The target is the FeoA domain-containing protein from Simiduia.

Target sequence: MTLDQLKIRQTARVVAINSNSQVLQSQCAQLGIAPGAPIEVMHKALGRGPMQAKVQGALYAIRPEDAANIEVALA

Starting nanobody, numbered sequentially along the chain: QVQLQESGGGLVQAGGSLRLSCAASGSTLSTYDVGWYRQAPGKQRELVAAIYTDGSTDYANSVKGRFTISRDNAANTVYLQMNSLKPEDTAVYYCNVGRFIGFVQYEEYWGQGTQVTVSS

Co-folded model of the target and the binder:
Amino acid sequence: MTLDQLKIRQTARVVAINSNSQVLQSQCAQLGIAPGAPIEVMHKALGRGPMQAKVQGALYAIRPEDAANIEVALA
Amino acid sequence: QVQLQESGGGLVQAGGSLRLSCAASGSTLSTYDVGWYRQAPGKQRELVAAIYTDGSTDYANSVKGRFTISRDNAANTVYLQMNSLKPEDTAVYYCNVGRFIGFVQYEEYWGQGTQVTVSS
């Protein structure tokens, strides 16, 4: 499943970044969004607004299109 | 800083129309996604309509065909045309603007809200 499909307050582990963009993969890695990392969705804006995800104690606003490229597995 | 001023709310009878305006100062709206939200007493805030920077729009199912969101970049203003109003449309309506700055930073501003009351 992908990060955009996670429910609010569900925790998961990152499995892969499913994108050919090296920019997205590098940006995720710099924030600790990498295979094996725990990730939790704290908030979802309505419509096409951002999701708020918790990674290693930090909160990030993530574009829905980027979240759809972040594969996760429920913890 | 972006400052938002809503206007156009008021009391209207069922079947009537209102046009809400959201005028911005401090920055141009053309680089922001813009949304109208509403909150009725005792209910959670819900998205009513959105217009995105690419020009696409979204509407709540309850307002499709009755409400139209539009953008006037020259006036730095977004409008919500509300037709065929129903008592269940009664709420405080809020303008919201947002955009991503960089990878994971989101800039967001809210208006103060304008009351819409639809009498039966």

All structures and binding outcomes here are computed predictions, and none has been checked by experiment.

## Mutant 1: Y106L

What happens when Y106L puts a leucine in place of a tyrosine in the binder's CDR3 loop?

Prediction: Binding is weaker, so the starting design remains the current lead. Tyr106 rests against the target's Pro50, whereas the leucine mutant cannot be placed reliably on the target. Aromatic rings often stack well on proline, and leucine may be a poorer partner here.

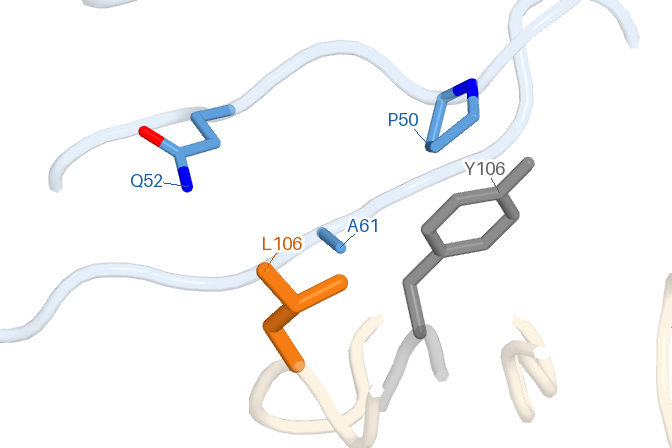
Y106L beside target Pro50, Gln52 and Ala61, with the old side chain in gray, the new one in orange and target residues in blue. These views use one predicted model apiece and draw its polar contacts as dashes; the description keeps to bonds found in a majority of the models.

## Mutant 2: L29I and S56V

How does the binder respond to L29I in CDR1 together with S56V in CDR2?

Prediction: The pair is predicted to boost binding, and both substitutions enter the current lead. Binder position 29 makes no lasting target contact with either side chain. At position 56, serine's hydrogen bond to target Arg48 gives way to valine packing against the same residue. Arginine has a hydrocarbon stem that can suit a nonpolar neighbor, although neither substitution is tested alone.

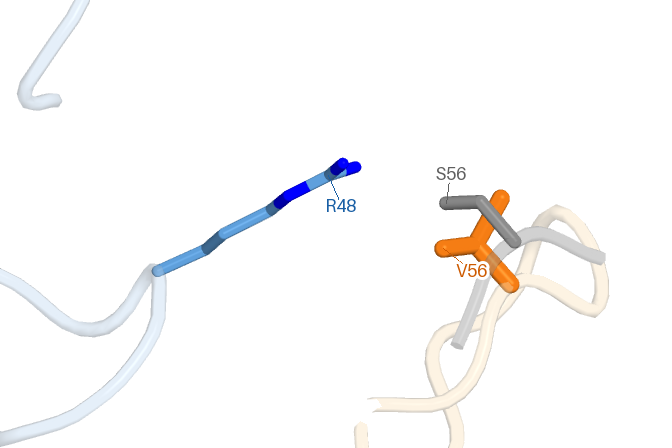
S56V next to target Arg48.

## Mutant 3: Y106R

What does a long, positively charged side chain do in CDR3, as in Y106R?

Prediction: Binding is much weaker, and the current lead keeps Tyr106. The ring that lies against target Pro50 is gone, and no dependable bound arrangement emerges. With the rest of the loop as it stands, flexible arginine seems unable to replace that ring.

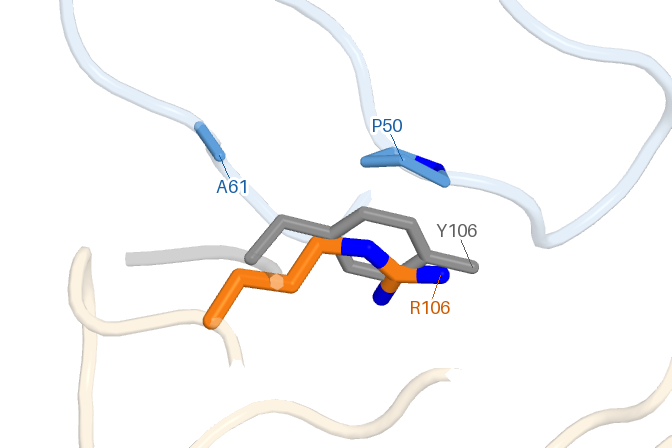
Y106R with target Pro50 and Ala61.

## Mutant 4: V56E and D58Q

Does it matter if V56E and D58Q move a negative charge along CDR2?

Prediction: Binding is essentially unchanged, and neither substitution is kept. Glu56 forms a salt bridge with target Arg48 in place of valine's packing, perhaps an even trade. The binder's Asp58, which pairs with Arg48 in the starting design, only grazes target Gly47 in the current lead, and Gln58 does the same.

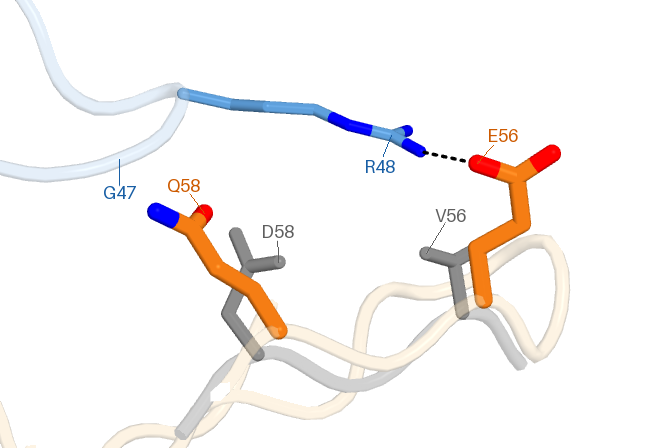
V56E and D58Q near target Gly47 and Arg48.

## Mutant 5: F100Y and F103L

What follows when F100Y and F103L replace both phenylalanines of CDR3?

Prediction: Together they are predicted to destabilize the complex, so both phenylalanines stay. Phe100 lies against target Pro50, Ala61, Ile62 and Arg63. Tyrosine adds hydrogen bonds to the backbone of target Arg48 and Gly49 but gives up Ala61 and Ile62.

Phe103 contacts Leu24, Gln27, Cys28 and Leu31 on a target helix, and its backbone hydrogen-bonds to Arg63. Leu103 reaches only Val23 and Gln27. The lost nonpolar packing may outweigh the new polar contacts, but the cost cannot be divided between the two substitutions.

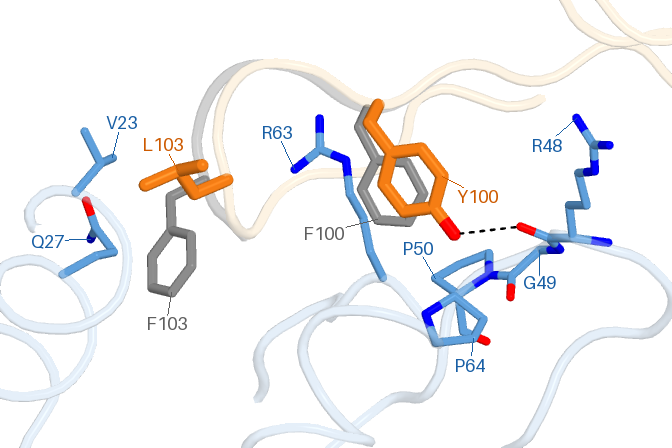
F100Y and F103L among target Val23, Gln27, Arg48, Gly49, Pro50 and Arg63.

## Mutant 6: G102P and F103S

How does CDR3 fare with a rigid proline and a small polar serine, from G102P and F103S?

Prediction: Binding is far weaker, and the mutant is set aside. In the current lead, the backbones of Gly102 and Phe103 both hydrogen-bond to target Arg63. The mutant has no convincing bound structure. Proline restricts the backbone and lacks an amide hydrogen, while serine offers the target helix little nonpolar surface, so either could be responsible.

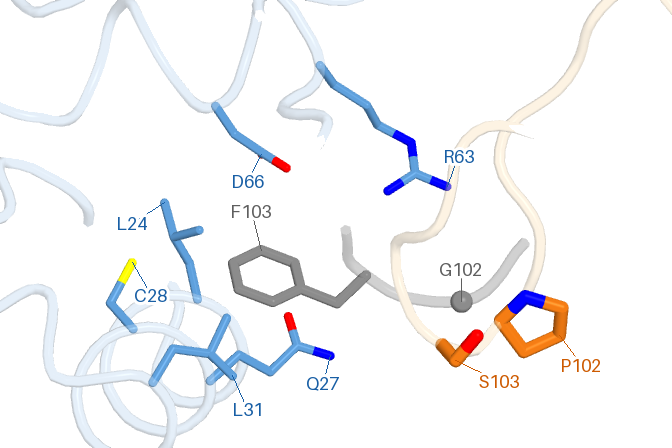
G102P and F103S laid onto the current lead's pose, with target Leu24, Gln27, Cys28, Leu31 and Arg63.

## Mutant 7: D54L and F103G

What is the effect of combining D54L in CDR2 with F103G in CDR3?

Prediction: The combination is predicted to diminish binding sharply, and the current lead stands. Where this mutant would sit is uncertain. Asp54 only brushes target Arg48, whereas Phe103 covers part of the target helix. Losing the ring is therefore the likelier cause, though removing a negative charge near Arg48 could contribute.

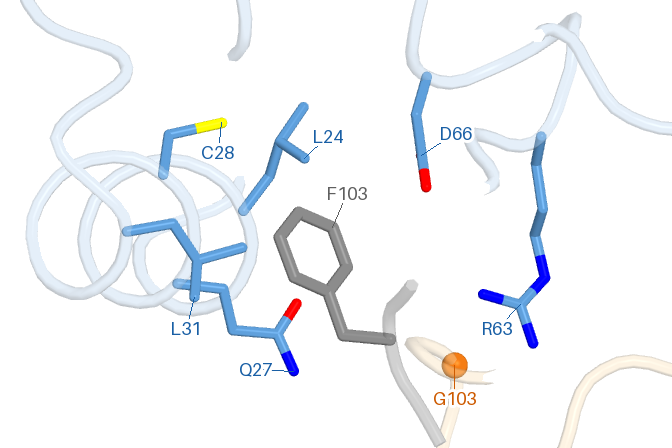
F103G overlaid on the current lead's pose, with target Leu24, Gln27, Cys28 and Leu31.

## Mutant 8: D58N, F100W and G102A

What if D58N removes a CDR2 charge while F100W and G102A enlarge two CDR3 residues?

Prediction: Binding is weaker, and none of the three is carried forward. Beforehand, Asp58 scarcely meets target Gly47, while Phe100 and Gly102 both engage target Arg63. Extra bulk might crowd that part of the loop, but the modelled complex is too uncertain to show it.

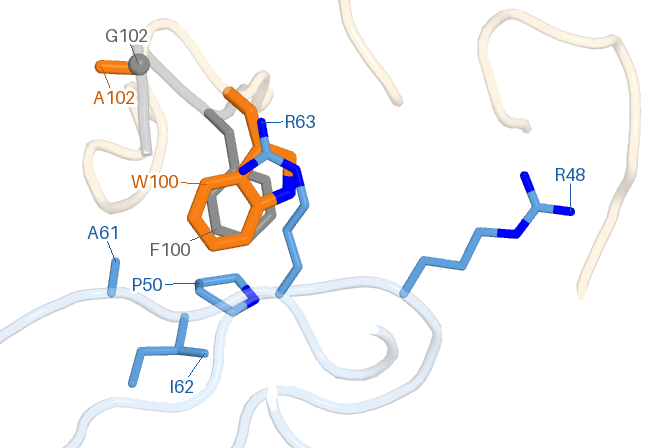
F100W and G102A with target Arg48, Pro50, Ala61, Ile62 and Arg63.

## Mutant 9: F100I, G102S and V104F

Which way does binding move when F100I, G102S and V104F redistribute bulk within CDR3?

Prediction: The trio is predicted to destabilize the complex severely and is dropped. Val104 touches target Leu31 and Tyr60 and forms a backbone-to-backbone hydrogen bond with Ala61 on a target strand. Phe100 packs along that strand, and Gly102 bonds to Arg63 just beyond it. With all three altered and no trustworthy placement, no single cause can be identified.

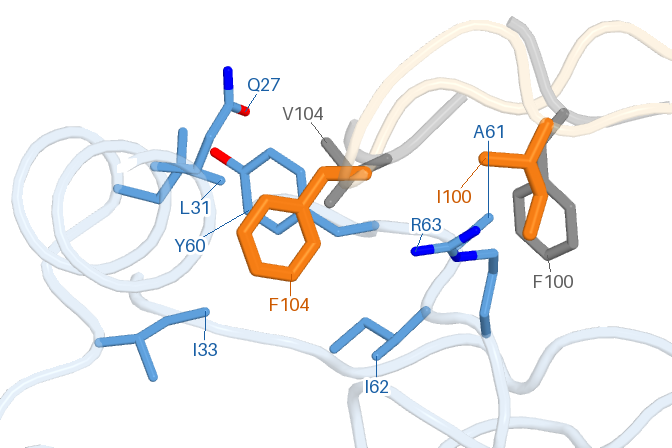
V104F and F100I beside target Gln27, Leu31, Tyr60, Ala61, Ile62 and Arg63.

## Mutant 10: Y52S and G102D

What comes of shrinking a CDR2 residue with Y52S and adding a CDR3 charge with G102D?

Prediction: Binding is much weaker, leaving the current lead in place. Tyr52 both packs against target Arg48 and hydrogen-bonds to its backbone, and serine is probably too short to do the same. Aspartate might seem a match for target Arg63, but Gly102 makes that contact through its backbone, possibly in a shape that favors glycine. The mutant's own contacts remain unresolved.

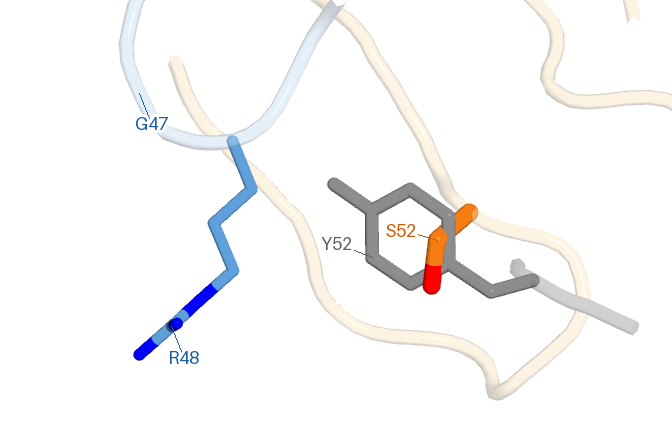
Y52S near target Gly47 and Arg48.

## Mutant 11: G102N and F103Y

How do G102N and F103Y, which add polar groups at neighboring CDR3 positions, affect the complex?

Prediction: They are predicted to diminish binding greatly, and neither is retained. No clear binding mode is found. Asparagine may disturb the backbone contact with target Arg63, or tyrosine's hydroxyl may sit poorly in the largely nonpolar patch around target Leu24, Cys28 and Leu31.

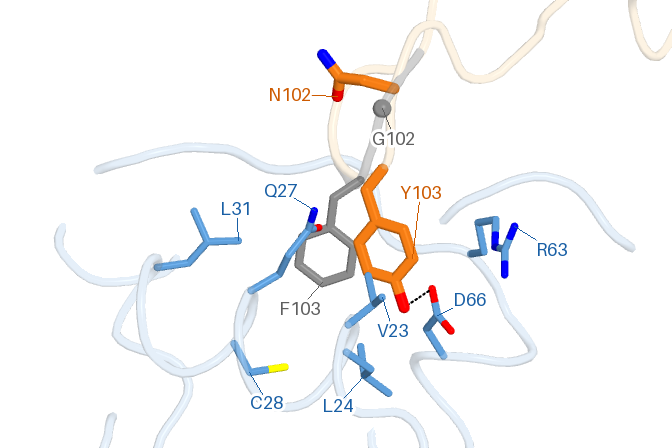
G102N and F103Y with target Val23, Leu24, Gln27, Cys28, Leu31 and Arg63.

## Mutant 12: D54N and V104D

What happens when D54N takes an acid out of CDR2 and V104D puts one into CDR3?

Prediction: Binding is far weaker, so the current lead is unchanged. The mutant lacks a reliable position on the target. Asp54 has only a marginal contact with target Arg48 to lose, but Val104 lies against target Leu31 and Tyr60. Burying a charge there is probably costly, although the pair does not isolate that effect.

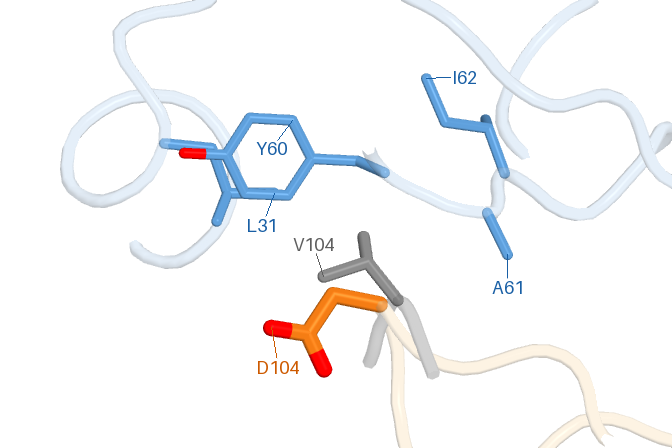
V104D beside target Leu31, Tyr60, Ala61 and Ile62.

## Mutant 13: Y52W, F100W and F103Y

How does the interface respond to larger aromatics, with Y52W in CDR2 and F100W and F103Y in CDR3?

Prediction: The set is predicted to destabilize the complex and is not adopted. The original rings meet target Arg48, the surface around Pro50 and the helix around Leu24, respectively. Their replacements cannot be located with confidence. Aromatic character alone seems insufficient, and exact shape may matter at one or more of these sites.

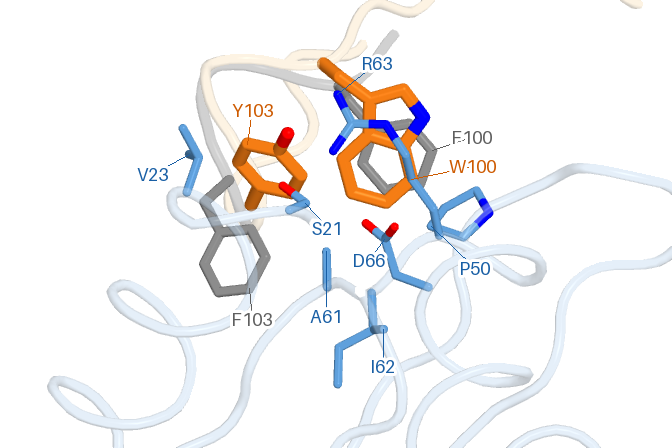
F100W and F103Y among target Val23, Pro50, Ala61, Ile62, Arg63 and Asp66.

## Mutant 14: V104W

What does V104W do by exchanging a small CDR3 side chain for the largest one?

Prediction: Binding is stronger, and Trp104 joins the current lead. It preserves valine's contacts with target Leu31 and Tyr60 and the backbone bond to Ala61. It also reaches Gln27, Cys28, Ile33 and Ile62, and hydrogen-bonds to Gln27. The indole appears to fill a mostly hydrophobic pocket between helix and strand that valine only begins to occupy.

The binder's neighboring Phe103 adjusts, losing target Cys28 and Leu31 and picking up Val23.

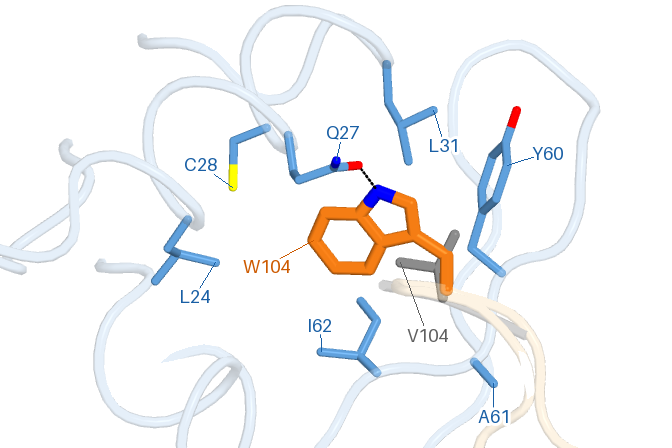
V104W with target Leu24, Gln27, Cys28, Leu31, Tyr60, Ala61 and Ile62.

## Mutant 15: F103I

With Trp104 in place, what is the effect of F103I next door?

Prediction: Binding is much weaker, and the current lead keeps Phe103. Isoleucine still meets target Val23, Leu24 and Gln27 and adds Ile62 and Asp66, but the backbone hydrogen bond to Arg63 disappears. Trp104 gains target Ile70 and loses its hydrogen bond to Gln27. The missing bonds may matter, yet the contacts do not readily explain so large a drop.

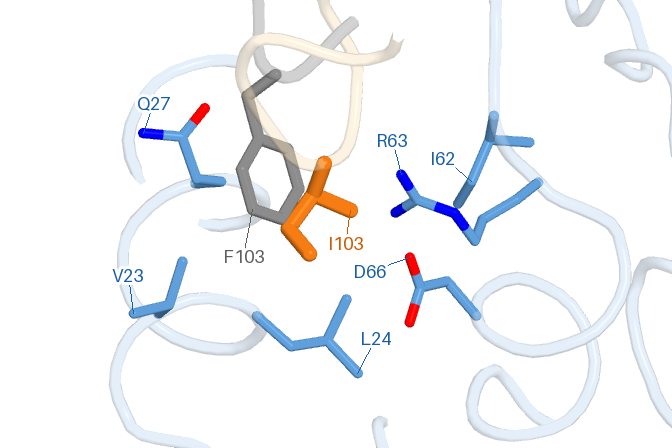
F103I beside target Val23, Leu24, Gln27, Ile62, Arg63 and Asp66.

## Mutant 16: W104L

What changes when W104L places a medium-sized aliphatic residue at this CDR3 position?

Prediction: Leucine is predicted to diminish binding steeply, so Trp104 stays. Tryptophan spans the space from target Gln27 and Cys28 to Tyr60 and Ile62, while the leucine mutant settles into no well-defined complex. Since valine also does less well than tryptophan, the pocket seems to favor the indole's size and shape over hydrophobicity alone.

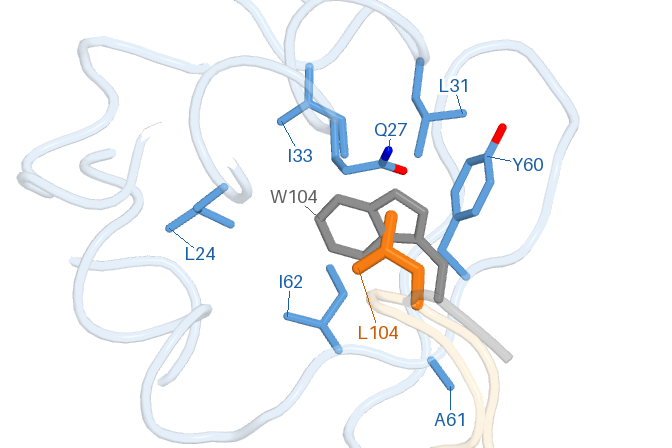
W104L with target Leu24, Gln27, Leu31, Ile33, Tyr60 and Ile62.

## Mutant 17: T28S, F103I and Y106R

What results from T28S in CDR1 combined with F103I and Y106R in CDR3?

Prediction: The three are predicted to stabilize the complex, and all enter the current lead. Binder position 28 has no persistent target contact before or after. Ile103 packs against target Val23, Leu24, Gln27, Ile62 and Asp66, and its backbone hydrogen-bonds to Gln27, whereas that of Phe103 bonds to Arg63. Arg106 keeps tyrosine's contact with target Pro50 and extends to Ala61.

Elsewhere, the binder's Tyr52 and Asp58 gain hydrogen bonds to the target backbone at Gly49 and Arg48, respectively. Trp104 reaches target Leu3 but loses its hydrogen bond to Gln27.

On their own, F103I and Y106R each make predicted binding much weaker, though Y106R is tried alone only before Trp104 arrives. The combination may let the binder settle slightly differently, and no single substitution can take the credit.

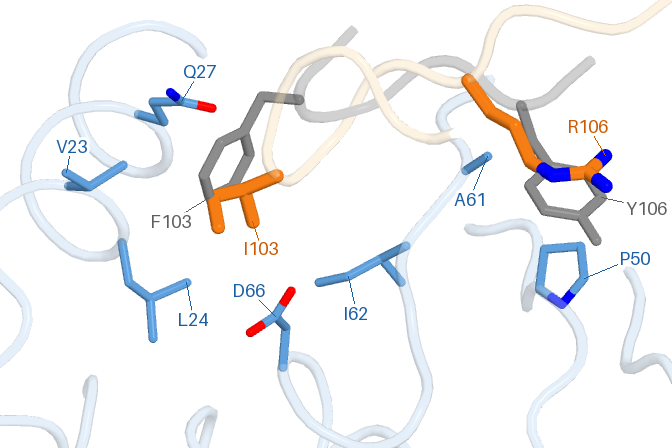
F103I and Y106R with target Val23, Leu24, Gln27, Pro50, Ala61, Ile62 and Asp66.

## What this target wants

Mutant 17 is the best design overall, with predicted binding far stronger than at the start and moderate confidence in its modelled interface. It carries T28S, L29I, S56V, F103I, V104W and Y106R.

Final sequence: QVQLQESGGGLVQAGGSLRLSCAASGSSISTYDVGWYRQAPGKQRELVAAIYTDGVTDYANSVKGRFTISRDNAANTVYLQMNSLKPEDTAVYYCNVGRFIGIWQREEYWGQGTQVTVSS

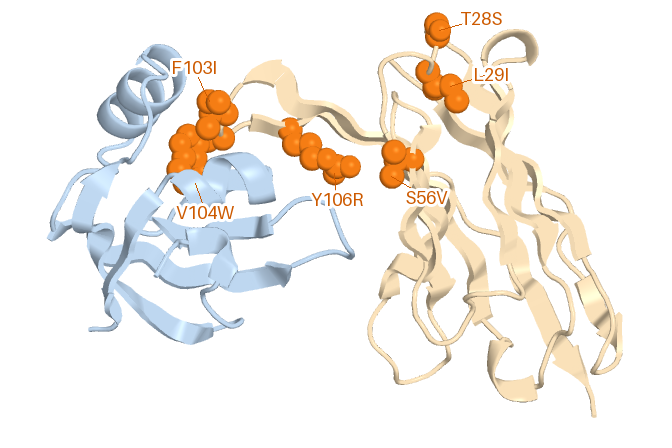
The final complex, with the target in pale blue, the binder in pale orange and the side chains that differ from the start as orange spheres.

The predictions favor a hydrophobic CDR3 core. The clearest preference is tryptophan at binder position 104, lying between the target's helix and strand and pairing its backbone with target Ala61. Phe100 covers target Pro50 and Ala61 through Arg63. Position 103 favors a nonpolar side chain against the helix, and position 106 one that can lie along Pro50. Phenylalanine and tyrosine are preferred there when each is changed singly, while isoleucine and arginine do better together, alongside Ser28 and Trp104.

In CDR2, the predictions favor a hold on the target loop around Arg48. Tyr52 supplies packing and hydrogen bonds, Asp54 a salt bridge, and Asp58 a bond to the target backbone. Position 56 accepts valine, or glutamate when paired with Gln58. Nearby, the binder's framework Leu47 rests on target Ala45 and Leu46.

The predictions argue against a smaller or charged residue at binder position 104 and a tiny or polar one at 103. Every mutant that replaces Tyr52, Phe100 or Gly102 also has weaker predicted binding, so keeping them is the safer choice, although none is changed in isolation.